# Side-chain changes in a minibinder against Fusobacterium thioredoxin

An arginine on a strand of Fusobacterium thioredoxin is the landmark of this site, offering a partner both a charged side chain and a backbone to pair with. Beside it, helices of the target present a mix of hydrophobic and polar residues. The binder is an 89-residue miniprotein that spans both surfaces. All structures and effects described here are computed, and none has been confirmed by experiment.

Target sequence: MSSLINLNEITFKEEVINNKGIVIVDFWAEWCGPCKVLAPILEEISEEGKVKIYKVNVDENPSLAGQFGIKSIPTMVVFENGIRVDQVVGLRPKEEIKEKLAAY

Starting binder sequence: GLKFTFKSKEDAREFALRVKEIFNNSGENTEHLMLLPILKKNEKGKWDVLIAIPIIGDVEKLSKEEIERLKKVARENEEKFIELYKEYQ

Computed backbone of the complex, before any changes:
Amino acid sequence: MSSLINLNEITFKEEVINNKGIVIVDFWAEWCGPCKVLAPILEEISEEGKVKIYKVNVDENPSLAGQFGIKSIPTMVVFENGIRVDQVVGLRPKEEIKEKLAAY
Amino acid sequence: GLKFTFKSKEDAREFALRVKEIFNNSGENTEHLMLLPILKKNEKGKWDVLIAIPIIGDVEKLSKEEIERLKKVARENEEKFIELYKEYQ
């Protein structure tokens, strides 16, 4: 089980929209095998301390997932100062994710 | 939702940040509103800022009057965003 915090609409507003820094949100579901492979990768990246990473379960938050147009999972959405600025669809190796984030 | 289009990523990003400032400084109670700005490159190589202001939280517990107030606040902010966009034309 991932140690990363799952958000709902209210906590998403506080932790992501109101965050002035770089935040990653991992959209996932319990039935998604690749999501479970991605979770420990994101935990490693989070432990390095350079970005905040949260999770949103799409079955528990369908409205939020819909507002961001999430069509497949896992999808990582990148926010800068509460603005969605990028996304990464699907499972990726740790170094590919880190390279993408270095641009921010 | 509203869509605004820009030739440069830099202008689109600036606009999105100013939209956030307008919304956050409106002076209205926005506890049940969330501003969702999305910066996205479009098919023509230009940059879109997409903006939605959904009502959030326990919507079923809100009175009809509060829902209408929230919709009015959202529309008033959207009008300010449209006015702001004229600076980029």
């Amino acid at each position: 089980m991932s140690s990363l915090i799952n958000l709902n609409e209210i906590t998403f507003k506080e932790e992501v929209i109101n965050n002035k820094g770089i935040v990653i949100v991992d959209f996932w579901a319990e039935w998604c095998g690749p999501c479970k492979v991605l979770a420990p990768i994101l935990e490693e990246i989070s432990e390095e301390g350079k970005v905040k990473i949260y999770k949103v379960n799409v079955d528990e938050n369908p409205s939020l997932a819909g507002q961001f147009g999430i069509k497949s999972i896992p999808t990582m959405v990148v926010f800068e100062n509460g603005i969605r600025v990028d996304q990464v669809v699907g499972l990726r190796p740790k170094e590919e994710i880190k390279e993408k984030l270095a641009a921010y | 939702g509203l869509k605004f289009t820009f030739k440069s990523k830099e202008d689109a990003r600036e606009f999105a940040l100013r939209v956030k400032e307008i919304f956050n400084n409106s002076g209205e109670n926005t506890e049940h509103l969330m501003l969702l700005p999305i910066l996205k490159k479009n098919e023509k190589g230009k940059w879109d800022v997409l903006i939605a202001i959904p009502i959030i939280g326990d919507v079923e517990k809100l009175s009809k009057e509060e829902i209408e107030r929230l919709k009015k606040v959202a529309r008033e902010n959207e009008e300010k965003f449209i006015e702001l966009y004229k600076e980029y034309q």

In the starting model, the binder's second strand pairs with the backbone of that arginine, target R84, while its first helix lies against target E80, N81 and I83. Binder M34, L36 and I56 cover the helical surface. Each mutant is made from the parent sequence, meaning the best binder design up to that point, and is compared with it.

## 1. L33F and M34H

Both changes fall in the binder's second strand, where L33 makes a backbone hydrogen bond to target K13 and M34 rests against target F12, K13 and I17. Together they are predicted to diminish binding sharply.

F33 only grazes K13. H34 retains F12 and I17 and bonds to the backbone of target E9, but binder I56 loses its packing with target I10 and K13. A disturbed hydrophobic cluster is a plausible cause, though this mutant alone cannot separate the two changes.

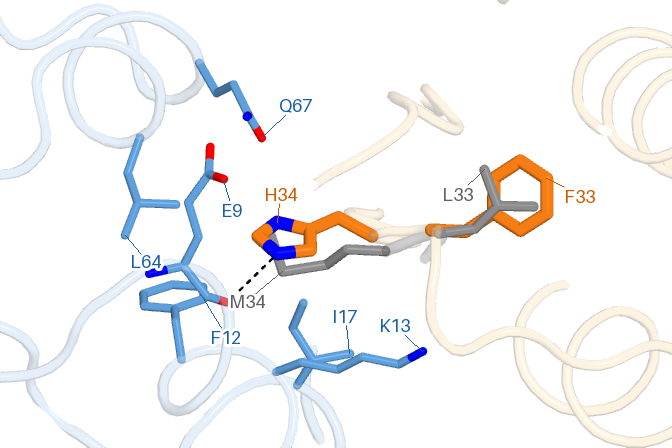
L33F and M34H near target E9, F12, K13 and I17, with old side chains in gray, new ones in orange and target residues in blue. Only one of the repeated predictions is pictured each time, with dashes for its possible hydrogen bonds; only those that persist from model to model count as bonds in the text.

## 2. R13E

Binder R13, in the first helix, forms a salt bridge with target E80. Reversing its charge is predicted to be deleterious. E13 finds no stable partner on the target, and the cost probably comes from replacing an attractive charge pair with two acids.

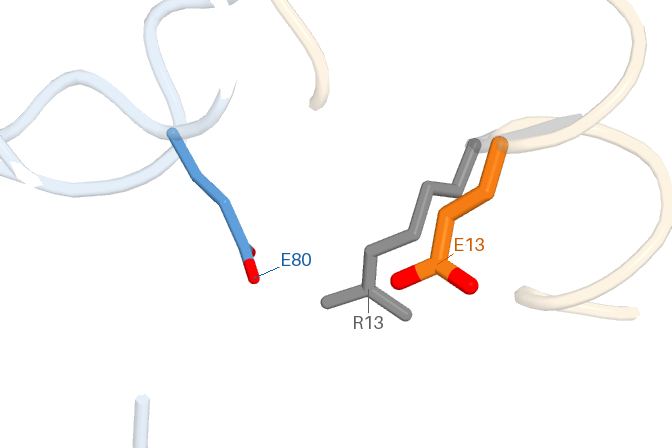
The binder's R13E change, with target E80.

## 3. A52K and P54V

In the binder's third strand, A52 has no lasting contact with the target, and P54 lies against target Q67. The double change is predicted to boost binding, and this mutant becomes the parent sequence.

K52 reaches the backbone of Q67 with a hydrogen bond, while V54 only brushes that residue. The gain could come from the added bond or from replacing proline with a residue better suited to a strand; neither change is tested alone.

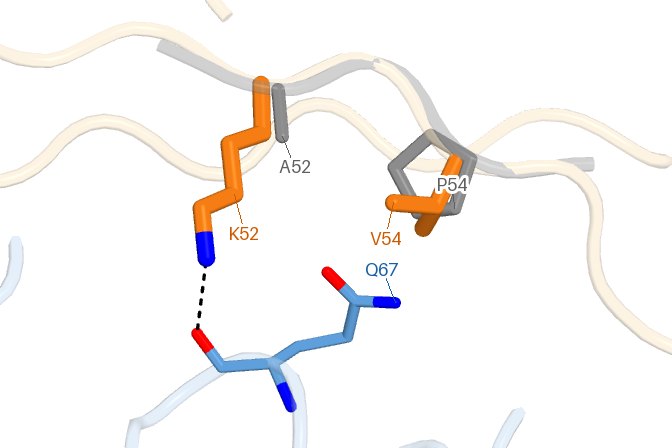
A52K and P54V beside target Q67.

## 4. L39F

L39, in the binder's second strand, pairs backbone to backbone with target R84 and, in the current parent sequence, contacts target V85. Phenylalanine here is predicted to be strongly deleterious.

F39 keeps both interactions. In addition, binder I38 now meets target F68, and binder K52 gains a further hydrogen bond to target Q67. The contacts do not explain the loss.

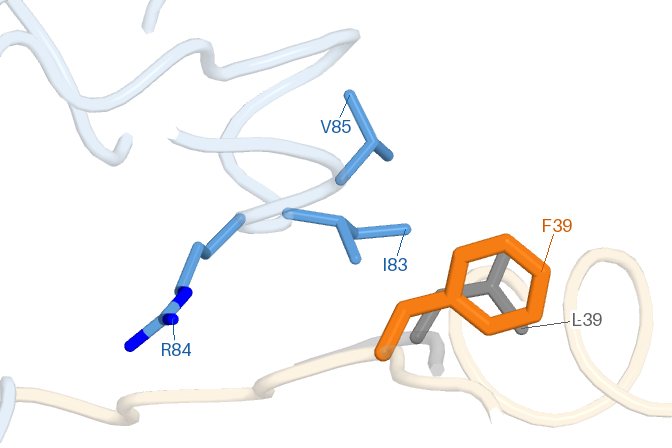
L39F alongside target I83, R84 and V85.

## 5. L33F

This mutant isolates the change at binder L33, whose backbone bonds to target K13. Its effect is predicted to be neutral, and leucine stays in the parent sequence.

F33 keeps the bond, as expected for an interaction made by the main chain, while several contacts elsewhere come and go. By inference, the loss in mutant 1 owes more to M34H, or to the combination, than to L33F itself.

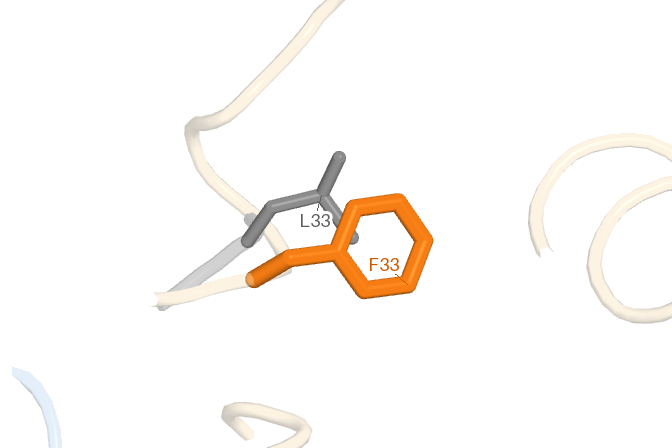
L33F in the binder, with no target residue near enough to be drawn.

## 6. R13N and K20E

Two positive charges leave the binder's first helix. R13 pairs with target E80, and K20 hydrogen-bonds to target N81 and to the backbones of target I17 and N81. Binding is predicted to diminish greatly.

All of those bonds disappear. N13 merely skims target I83, and E20 makes only glancing contacts. Glutamate cannot donate hydrogen bonds to backbone carbonyls as lysine does, which probably adds to the cost of the lost salt bridge, although the share of each is unknown.

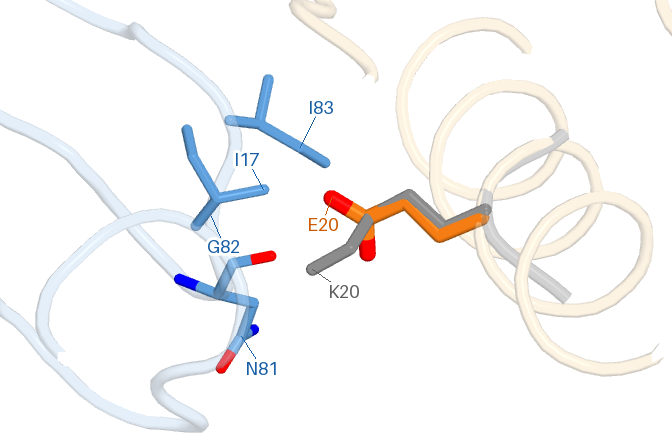
K20E near target I17, N81, G82 and I83.

## 7. L17N

Binder L17, also in the first helix, leans on target N81 and I83. Asparagine is predicted to leave binding about the same and is not carried forward. N17 trades the packing for a hydrogen bond to N81, which suggests that this partly polar spot accepts either kind of contact.

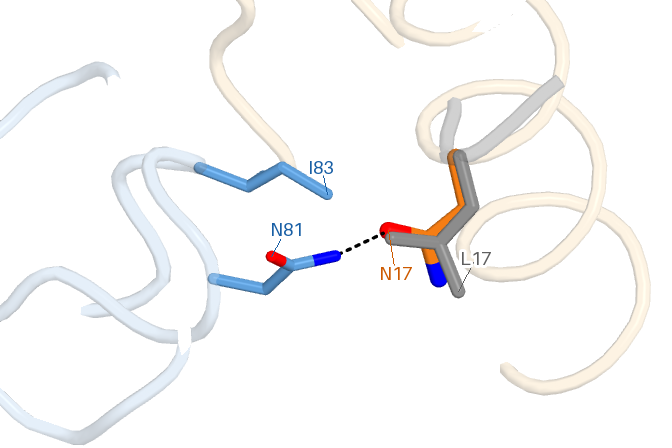
L17N beside target N81 and I83.

## 8. T30W and V54H

Binder T30 sits in a loop and bonds through its backbone to target K13, while V54 lightly touches target Q67. Introducing rings at both positions is predicted to be deleterious.

W30 preserves the backbone bond and H54 settles against Q67. However, binder K52 loses its bond to the Q67 backbone, and binder L36 parts from target I17 and Q67. The added bulk may displace these neighbors, with either change possibly responsible.

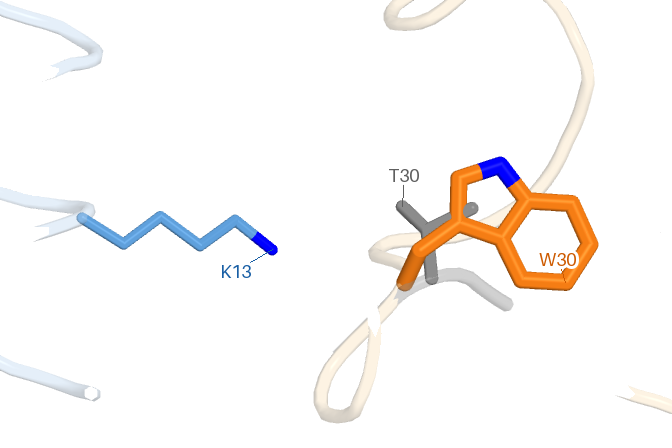
T30W next to target K13.

## 9. L39W

Tryptophan replaces binder L39, which pairs with the backbone of target R84 and touches target V85. The change is predicted to diminish binding severely.

W39 lies against target I83 and V85, but the backbone bond to R84 is gone. Taken with L39F, this suggests that large aromatic groups fit poorly at this point in the paired strands, whether or not the bond survives.

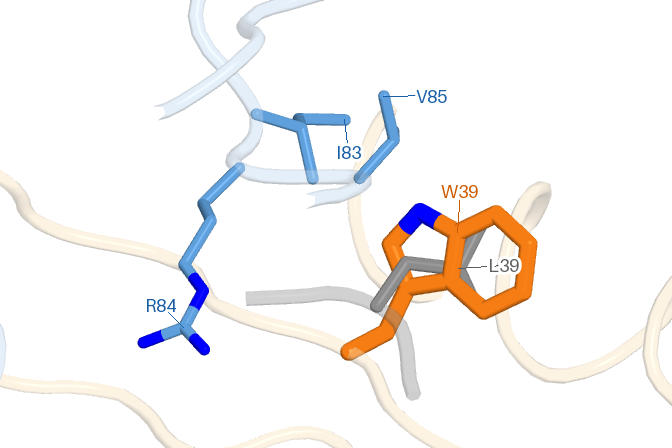
L39W with target I83, R84 and V85.

## 10. I56R

From a binder loop, I56 nestles among target E9, I10 and K13. Arginine in its place is predicted to be highly deleterious.

R56 makes only faint contact with E9 and forms no salt bridge. Binder M34 also loses target F12, and binder L36 loses target I17. The site appears to need compact nonpolar packing, despite the charged residues around it.

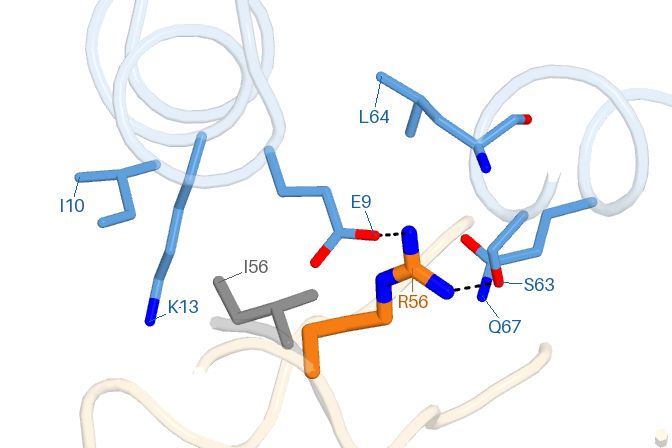
I56R near target E9, I10, K13, S63, L64 and Q67.

## 11. K20P and L35Y

Binder K20 bonds to target N81 and the I17 backbone, and L35, in the second strand, is just within reach of I17. This pair of changes is predicted to diminish binding substantially.

Y35 gains packing with I17, but P20 holds no steady contact. Binder L36 loses I17, and binder K52 loses its bond to target Q67. Proline removes the lysine's hydrogen bonds and may distort the helix, though a contribution from the tyrosine cannot be excluded.

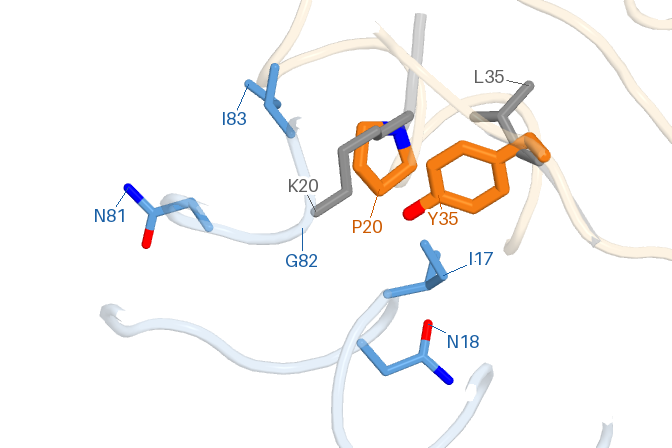
K20P and L35Y with target I17, N18, N81, G82 and I83.

## 12. A16M

The methyl group of binder A16, in the first helix, sits against target I83. Lengthening it to methionine is predicted to be strongly deleterious. M16 still contacts I83, but binder L39 separates from target V85. The space probably suits a small residue, with a larger one wedging the surfaces apart.

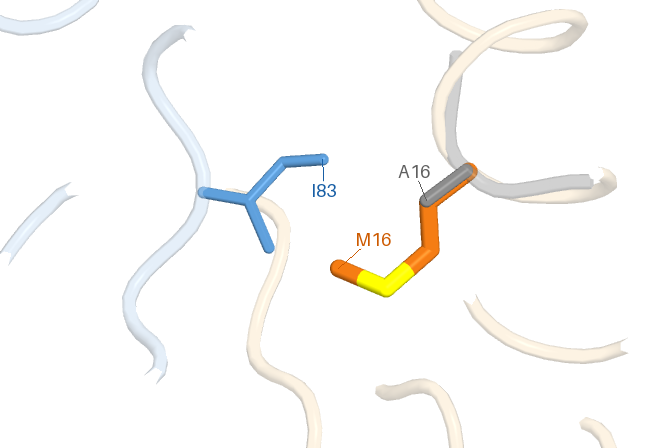
A16M against target I83.

## 13. T30D and K52T

Binder T30 bonds through its backbone to target K13, and binder K52 bonds to the backbone of target Q67. The combination is predicted to be neutral, so the parent sequence stands.

D30 keeps its backbone bond, whereas T52 scarcely reaches Q67. Unless D30 compensates, the lysine's bond seems dispensable, which leaves open that P54V supplies much of the gain in mutant 3.

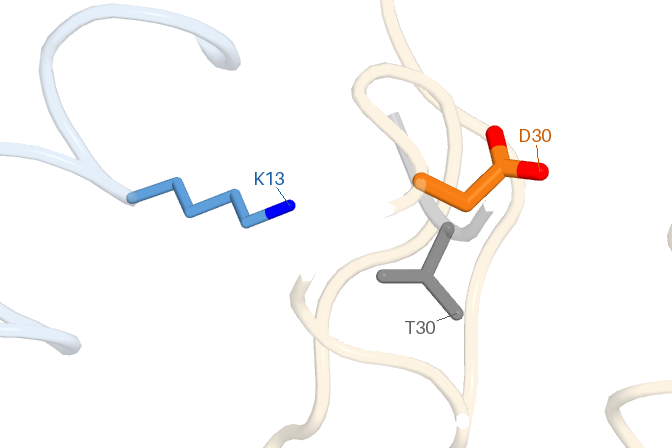
T30D beside target K13.

## 14. I38E

Binder I38, in the second strand, rests on target R84. Glutamate is predicted to be beneficial here, and the change enters the parent sequence.

E38 maintains the packing and adds a salt bridge to R84. Elsewhere, binder K52 gains a hydrogen bond to target Q67, and binder L39 loses contact with target V85. The benefit could reflect charge pairing or, more simply, a flexible polar side chain suiting an arginine neighbor better than isoleucine does.

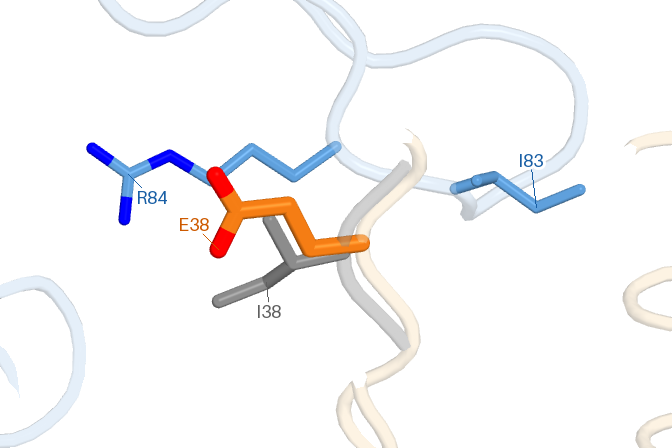
I38E with target I83 and R84.

## 15. E38K

Lysine reverses the charge of binder E38, which both lies against target R84 and forms a salt bridge with it. Binding is predicted to be essentially unchanged, and glutamate is retained.

K38 still packs along R84, despite bringing like charges together. The salt bridge is therefore unlikely to be the main source of the previous gain. A long side chain with a polar tip, common to glutamate and lysine, fits both results better.

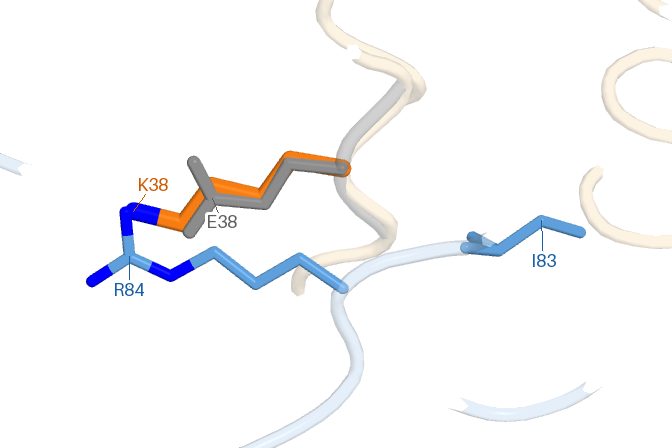
E38K with target I83 and R84.

## 16. M34Y

Binder M34 occupies the patch formed by target F12, K13 and I17. A tyrosine there is predicted to diminish binding.

Y34 contacts target E9, K13 and I17 and bonds to the E9 backbone, but gives up F12. As in mutant 1, binder I56 loses target I10 and K13. A rigid ring seems less able than flexible methionine to share this surface with I56.

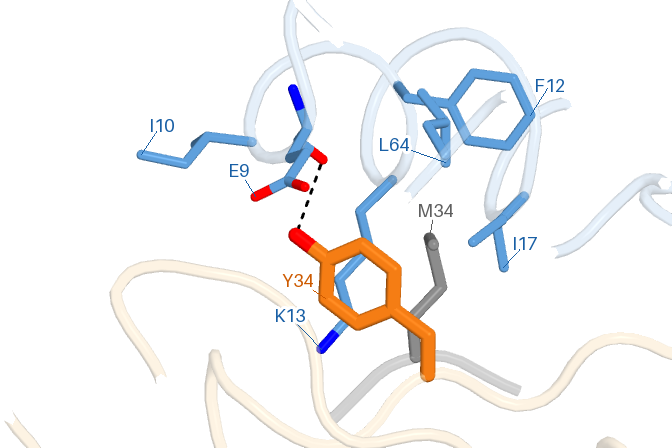
M34Y among target E9, I10, F12, K13, I17 and L64.

## 17. K20I and M34N

This mutant alters binder K20, with its bonds to target I17 and N81, and binder M34, which covers target F12, K13 and I17. The two changes together are predicted to be deleterious.

I20 touches target I83 in place of the hydrogen bonds, and N34 retains only K13. Binder I56 again loses target I10 and K13, and binder K52 loses one bond to target Q67. Removing a donor at one position and nonpolar surface at the other may both contribute.

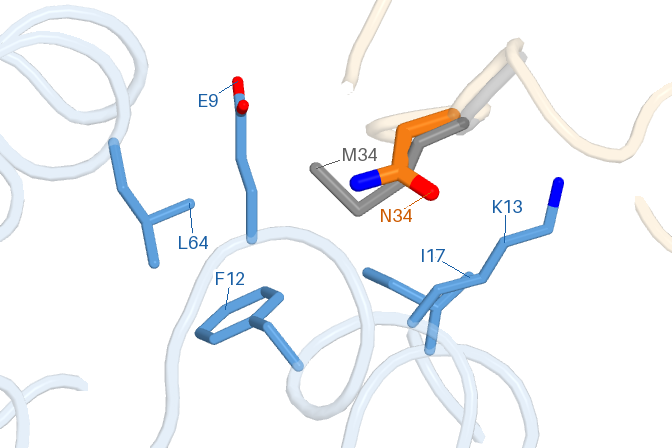
M34N near target E9, F12, K13, I17 and L64.

## The resulting design and the target's preferences

The best design is mutant 14, which carries A52K, P54V and I38E. It is predicted to bind far better than the starting sequence, and its interface is modelled with confidence.

Final binder sequence: GLKFTFKSKEDAREFALRVKEIFNNSGENTEHLMLLPELKKNEKGKWDVLIKIVIIGDVEKLSKEEIERLKKVARENEEKFIELYKEYQ

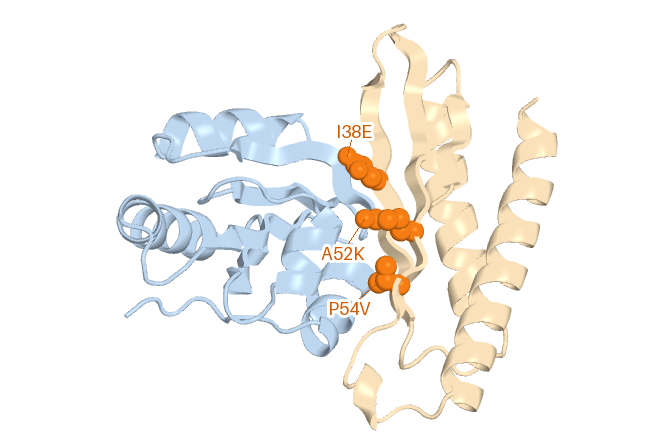
The whole final complex, with the target in pale blue, the binder in pale orange and the changed side chains E38, K52 and V54 as orange spheres.

The predictions favor a binder whose strand pairs with the backbone of target R84 through positions 37 and 39, with leucine at 39 and a long polar residue of either charge at 38. Over the target's helices they favor nonpolar packing: a flexible methionine at 34, leucine at 36 and isoleucine at 56. In the binder's first helix, the preferred residues are a small alanine at 16 against target I83, a lysine at 20 to donate hydrogen bonds to target I17 and N81, and arginine over glutamate at 13. Near target Q67, binder K52 with V54 does better than alanine with proline, although the lysine appears replaceable.

Binder positions 17 and 33, and probably 30, allow some variation. The predictions argue against aromatic rings at 34 or 39, added bulk at 16 and arginine at 56, and every mutant that removes K20 fares worse, though always with a second change. A new hydrogen bond is not expected to help when it comes at the expense of the packing around binder M34 and I56.